# Designing a minibinder for a bacterial cupin type-2 domain-containing protein

Target sequence: MQANLVHFTPGARTRWHRHPLGQTIYVTEGIGLCQERGGPIAVIRPGDRVRFEPGEDHWHGAAPTRFMAHLALNEVDEGHVAAEWGDEVTEDEYRAAPEIS

Starting binder sequence: MITIIELGKFIVTIDYDEDTKIVTVKIYDKDDKENPLYTVTADRKKDGLQVYYEFMLKDNTLHLRIVDSNGKIKDVIIR

Predicted starting complex, target first:
Amino acid sequence: MQANLVHFTPGARTRWHRHPLGQTIYVTEGIGLCQERGGPIAVIRPGDRVRFEPGEDHWHGAAPTRFMAHLALNEVDEGHVAAEWGDEVTEDEYRAAPEIS
Amino acid sequence: MITIIELGKFIVTIDYDEDTKIVTVKIYDKDDKENPLYTVTADRKKDGLQVYYEFMLKDNTLHLRIVDSNGKIKDVIIR
Repeated sequence: MQANLVHFTPGARTRWHRHPLGQTIYVTEGIGLCQERGGPIAVIRPGDRVRFEPGEDHWHGAAPTRFMAHLALNEVDEGHVAAEWGDEVTEDEYRAAPEIS
Repeated sequence: MITIIELGKFIVTIDYDEDTKIVTVKIYDKDDKENPLYTVTADRKKDGLQVYYEFMLKDNTLHLRIVDSNGKIKDVIIR
């Protein structure tokens, strides 16, 4: 198990990706967004715990006008966090996010 | 906007200037808050909207990963 603190500047997000061993994030500050492929974009806030199951394509990042920080808990294989990185999250995909107040 | 993070003996500041779109990350030793151990900037007009930072503390060593909008990764180790 490896733990990282991750900070997204406003509008920043990962690529579409999956973790073969899964990933758990714990939002600590700001306002974030996440989406599983085929699903809706969800708003994530401080105190939220998000589990991305093994093999599920997803992305996450900050809201358009706010930063987001989270703790990431990743299982490791031989000392490495496994991830399979896919396509960029396009601006159109990102803009589908719900309005954030 | 400034975010301040304490990680072991390190203080990390992340300063995002909304007017210039420049992000400045500074890493300090707690005992010397006037002289950063490391400073890095990103210009979001050039480096894109997907600039984000990962921090990991190992054995009193701080590992910083910087990811740009193209997915390019820079790893820095601060003692």

All structures and outcomes here come from computational prediction, and none has been checked by experiment.

## Trial 1: Y16A, V51I and Y53M

Problem: Binder Y16 packs on target P10, while V51 and Y53 hydrogen-bond through the backbone to target T9 and H7. What do Y16A, V51I and Y53M do?

Solution: The variant underperforms in silico. Both backbone links survive and M53 packs on target H7, but A16 loses target P10. Removing that ring may contribute to the decline.

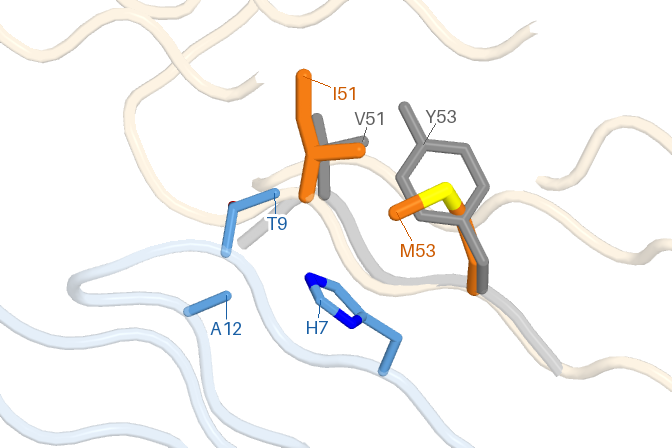
Y53M and V51I near target H7, T9 and A12, with old side chains gray, new ones orange and target residues blue. Here and below, any dashes link polar atoms that lie close in one sampled model; the text counts only contacts that most of the models share.

## Trial 2: R44Q and L49I

Problem: Binder R44 packs on target T9 and P10 and bonds to the P10 backbone, while L49 skims the same loop. How do R44Q and L49I fare?

Solution: The computed result is about level, so the parent, the best design so far, stays. Q44 hydrogen-bonds to target T9 and binder Q50 to target R13, perhaps replacing what arginine supplied.

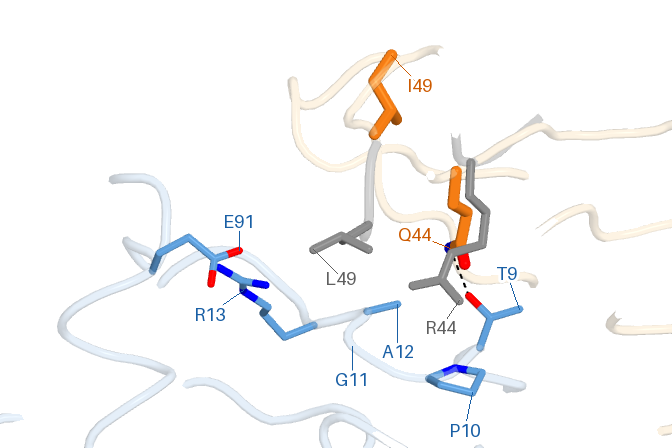
R44Q and L49I beside target T9 through R13 and E91.

## Trial 3: M1I, T3Y and I14S

Problem: Binder M1 rests on target F67, and T3 and I14 on target H7. What follows from M1I, T3Y and I14S?

Solution: The set is computed to be unfavorable. Y3 reaches target F67 and A69, and S14 hydrogen-bonds to target H7, but I1 only grazes the surface. The added contacts may not repay the nonpolar bulk lost at position 14.

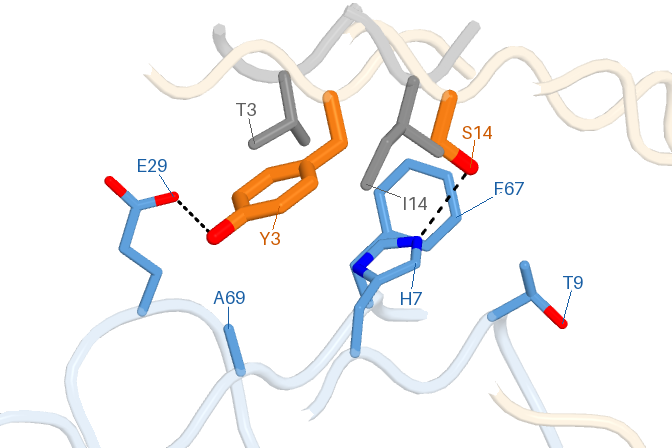
T3Y and I14S with target H7, T9, E29, F67 and A69.

## Trial 4: T3E, E18D and Y53M

Problem: Binder T3 and Y53 both meet target H7, and E18 brushes target P10. What happens with T3E, E18D and Y53M?

Solution: This combination underperforms in silico. M53 keeps the backbone bond, but E3 puts a negative charge near target E29. Repulsion is plausible, though Y53M also appeared in the unfavorable first trial.

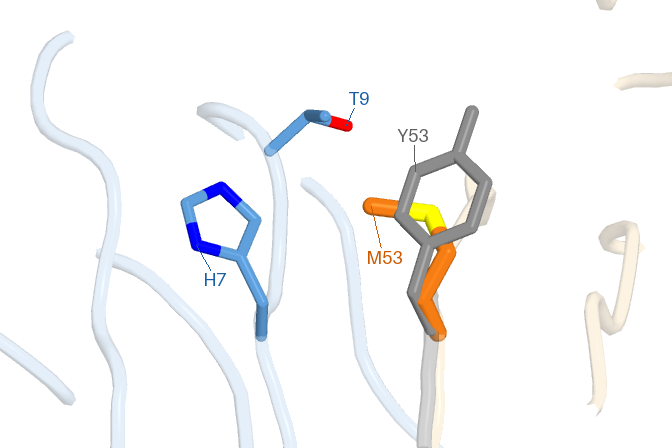
Y53M beside target H7 and T9.

## Trial 5: I5L, Y16W and Y53T

Problem: Binder I5 packs on target L5, Y16 covers target P10, and Y53 pairs with the target H7 backbone. How do I5L, Y16W and Y53T compare?

Solution: Together they are computed to be unfavorable. The new leucine and tryptophan keep those packing partners, but T53 loses the backbone bond. Weaker pairing between binder and target strands is a likely cost.

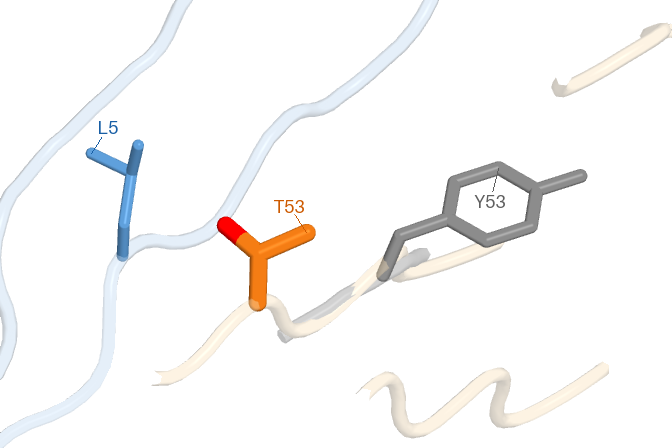
Y53T near target L5, with the old binder overlaid on the new pose.

## Trial 6: F55Y and N70G

Problem: Binder F55 packs on target L5 and pairs with its backbone, while N70 lightly touches target R15. What comes of F55Y and N70G?

Solution: The pair underperforms in silico. The binder shifts, Y55 loses steady contact, and binder Y53 lets go of target H7. The added hydroxyl may suit this nonpolar spot poorly, although glycine could also loosen its loop.

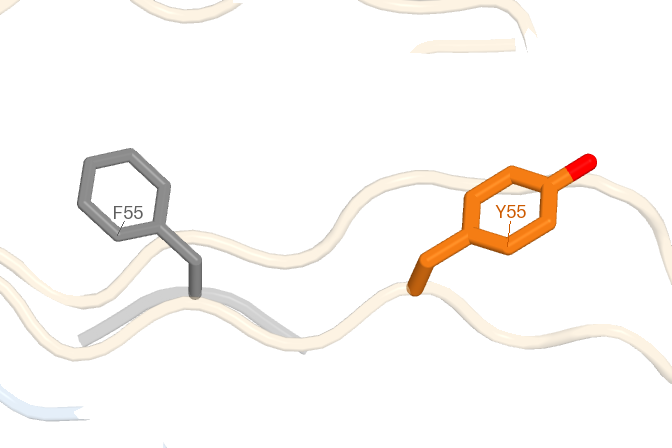
F55Y, with the old binder overlaid on the new pose.

## Trial 7: R44N, Y52F and M56R

Problem: Binder R44 meets target T9 and P10, Y52 lies on target F8 and T14, and M56 on target Q2. What do R44N, Y52F and M56R bring?

Solution: The changes are computed to be unfavorable. N44 bonds to the target loop, but the pose moves, F52 lands on target V6, and R56 has no steady partner. Backbone bonds to target L5 and H7 disappear, which probably matters most.

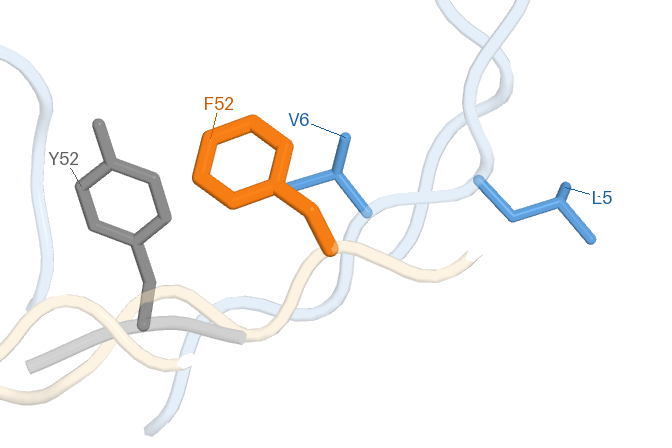
Y52F near target L5 and V6, with the old binder overlaid on the new pose.

## Trial 8: F55N and N70W

Problem: Binder F55 sits against target L5, and N70 at the fringe of target R15. What is the effect of F55N and N70W?

Solution: The variant underperforms severely in silico. No reliable pose emerges, so its contacts cannot be read. Losing a hydrophobic ring or adding a bulky one in the loop could each be responsible.

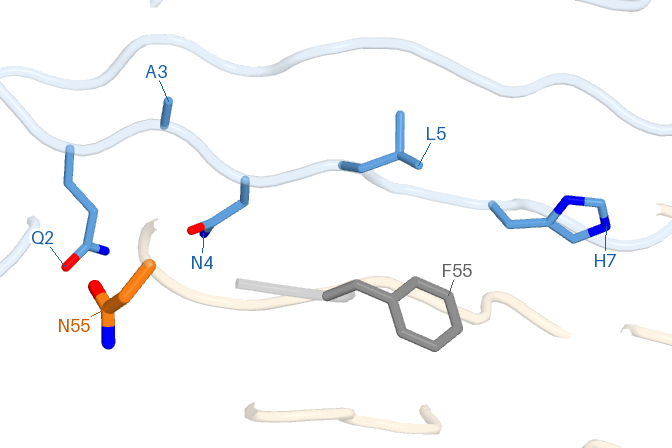
F55N overlaid on the parent's pose, near target Q2 through L5 and H7.

## Trial 9: E18Y, R44M and S69R

Problem: Binder R44 holds target T9 and P10, while E18 and S69 just reach target P10 and E88, respectively. Do E18Y, R44M and S69R matter?

Solution: The prediction hardly moves, and the parent stays. Y18 and M44 make only glancing contact. R69 forms a salt bridge with target E91 but approaches the positive target R13, so attraction and repulsion may cancel.

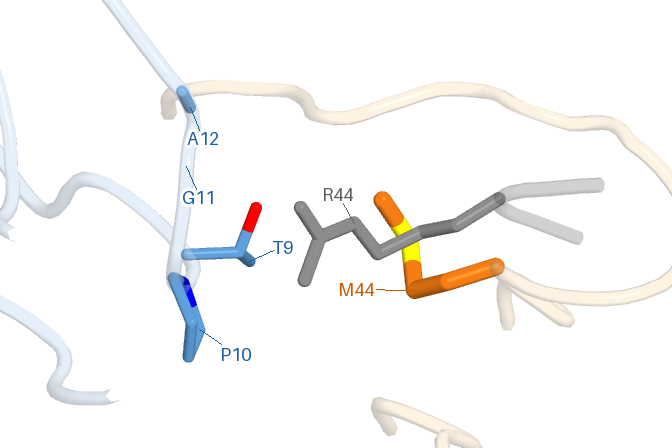
R44M beside target T9 through A12.

## Trial 10: T3S, V51P and V67I

Problem: Binder T3 packs on target H7, V51 bonds to target T9, and V67 has no steady target contact. Where do T3S, V51P and V67I lead?

Solution: The trio is computed to be favorable and becomes the parent. S3 hydrogen-bonds to target H7 and E29 and packs on target F67, while P51 keeps the T9 bond and I67 stays off the interface. Binder Y16 also gains target F67, and Q50 bonds to target R13. Serine may fit this polar spot better and proline may stiffen the strand, but neither is tested alone.

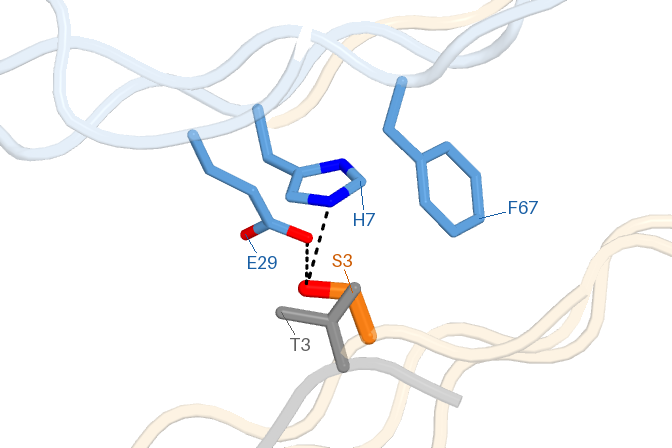
T3S with target H7, E29 and F67.

## Trial 11: S3A, P51T and Y53D

Problem: Binder S3 bonds to target H7 and E29, P51 to target T9, and Y53 to the target H7 backbone. How do S3A, P51T and Y53D perform?

Solution: They are computed to be strongly unfavorable. D53 keeps its backbone bond, but A3 and T51 barely reach the target. Alanine has no hydroxyl to offer, and losing the bonds at both positions probably contributes.

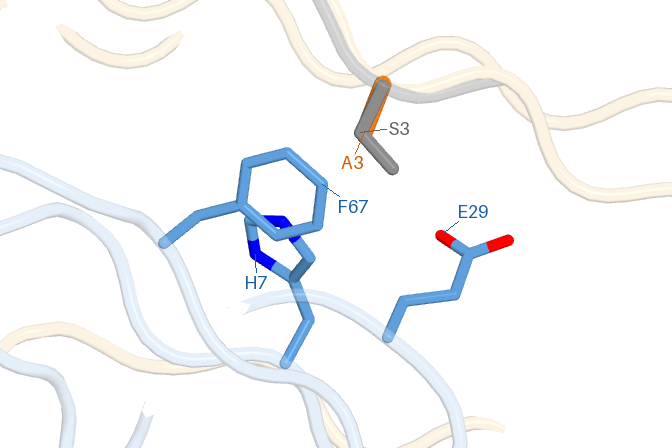
S3A with target H7, E29 and F67.

## Trial 12: I22V and Q50T

Problem: Binder Q50 packs on target A12 and bonds to target R13, whereas I22 lacks a steady partner. What do I22V and Q50T do?

Solution: The outcome is neutral in silico, and neither change is kept. T50 retains the packing without the hydrogen bond, suggesting that this bond is dispensable.

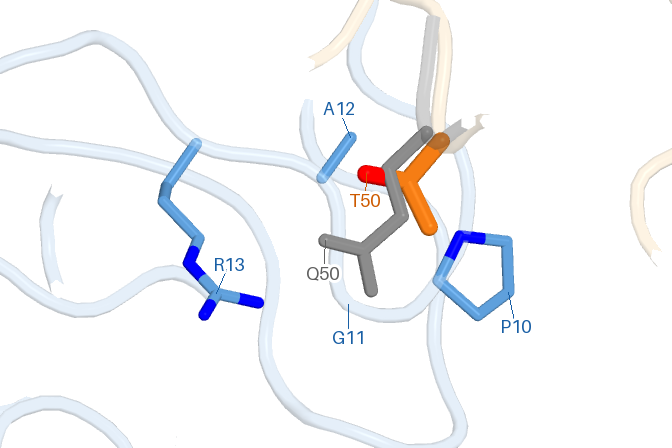
Q50T beside target P10 through R13.

## Trial 13: Q50E, Y52W and F55L

Problem: Binder Q50 meets target A12 and R13, Y52 spans target V6, F8, R13 and T14, and F55 pairs with target L5. What follows from Q50E, Y52W and F55L?

Solution: The design underperforms by a wide margin in silico. L55 still pairs with target L5, but E50 does not bond to target R13 and W52 loses target V6. Binder S3 also loses target E29 and F67, hinting that the altered strand seats the binder differently.

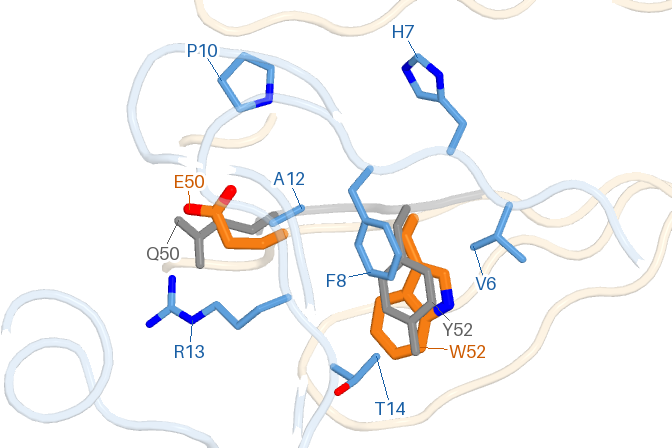
Y52W and Q50E with target V6, H7, F8, P10, A12, R13 and T14.

## Trial 14: Y16F and I22V

Problem: Binder Y16 packs on target P10 and F67, while I22 makes no lasting contact. How do Y16F and I22V fare?

Solution: They are computed to make little difference, so the parent stands. F16 keeps both partners, which suggests that the ring does the work without needing the hydroxyl.

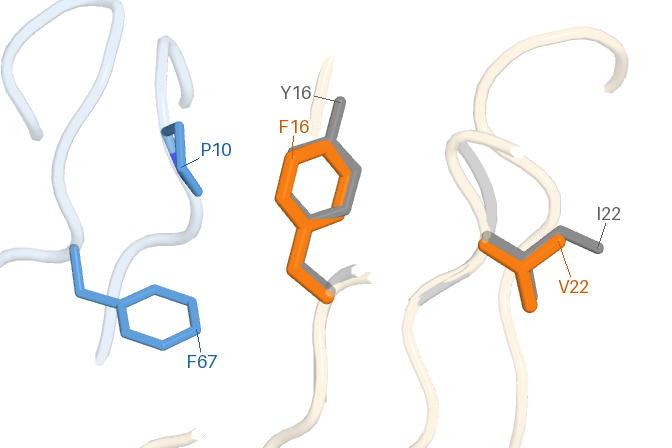
Y16F and I22V with target P10 and F67.

## Trial 15: Y52N, E54V and M56Y

Problem: Binder Y52 covers target V6, F8, R13 and T14, while E54 touches target V6 and M56 target Q2. What results from Y52N, E54V and M56Y?

Solution: The variant is computed to be unfavorable. V54 and Y56 add packing on target N4, but N52 keeps only target F8, and binder Q50 and P51 lose their hydrogen bonds. Asparagine may be too small to support this end of the strand.

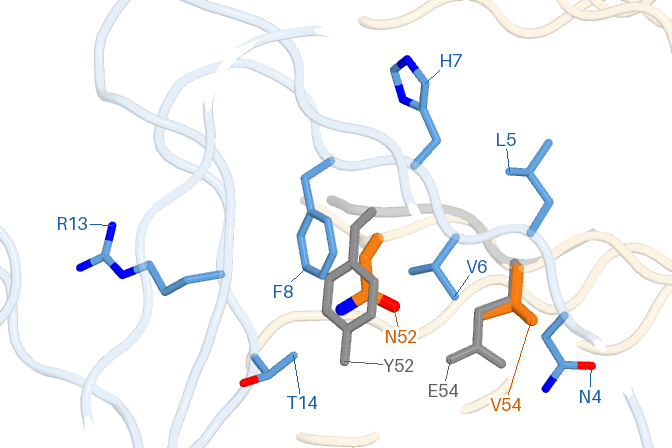
Y52N and E54V with target N4 through F8, R13 and T14.

## Trial 16: K21E and G48K

Problem: Neither binder K21 nor G48 steadily touches the target. What is the effect of K21E and G48K?

Solution: The pair outperforms in silico and becomes the parent. Both new residues remain off the interface, while binder S69 gains a bond to the target R13 backbone and Y52 loses target V6. The contacts offer no clear explanation, so the effect may be indirect.

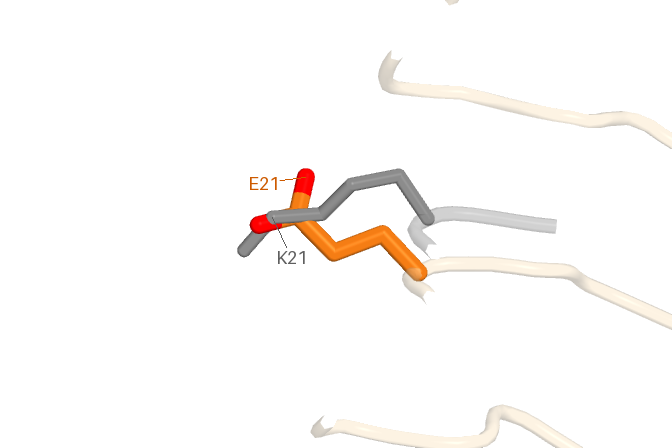
The K21E change in the binder.

## Trial 17: P51T and F55L

Problem: Binder P51 and F55 pair with the backbone at target T9 and L5, respectively. What happens with P51T and F55L?

Solution: The result is computed to be strongly unfavorable. L55 keeps its pairing, but T51 bonds less fully to target T9, and binder Q50, S69 and N70 lose bonds to target G11, R13 and R15. Proline may help position the neighboring loop, though each change has already appeared in a sharply unfavorable set.

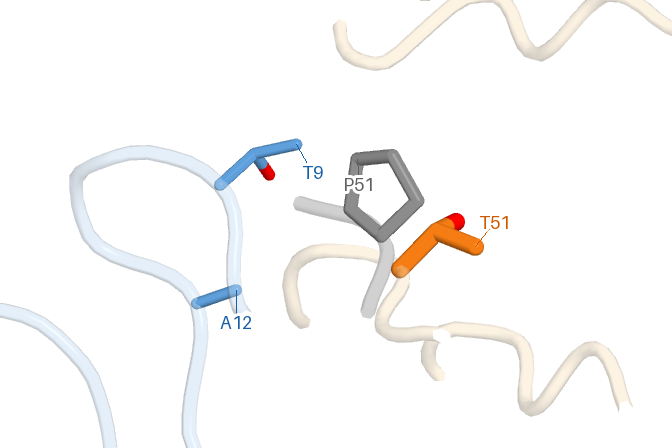
P51T beside target T9 and A12.

## The resulting design

The best design comes from trial 16 and carries T3S, K21E, G48K, V51P and V67I. It far outperforms the start in silico, with a confidently predicted interface.

Final binder sequence: MISIIELGKFIVTIDYDEDTEIVTVKIYDKDDKENPLYTVTADRKKDKLQPYYEFMLKDNTLHLRIIDSNGKIKDVIIR

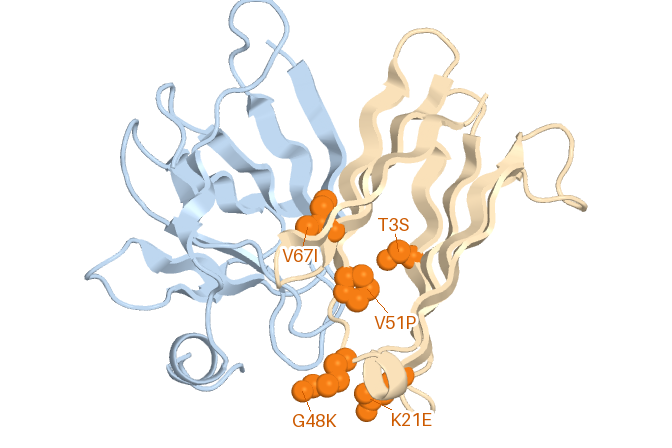
The final complex, with the target pale blue, the binder pale orange and the changed side chains as orange spheres.

## What this target wants

The predictions favor a binder strand that pairs with the target backbone, placing binder positions 51, 53 and 55 against target T9, H7 and L5. They favor proline at 51, tyrosines at 52 and 53, and phenylalanine at 55, with Y52 covering target F8, R13 and T14. Every variant replacing one of these four does worse, although always alongside other changes.

Beside that strand, the predictions favor a small hydroxyl side chain at binder position 3, facing target H7 and E29. They also favor tyrosine or phenylalanine at 16 for target P10 and F67, and the best design retains nonpolar I5 and I14 against target L5 and H7. Binder loop positions 44 and 50 appear more tolerant, and the off-interface pair E21 and K48 is favored for unclear reasons.

The predictions argue against a negative charge near target E29, a small polar replacement for the strand's aromatic residues, and extra contacts gained at the expense of backbone pairing.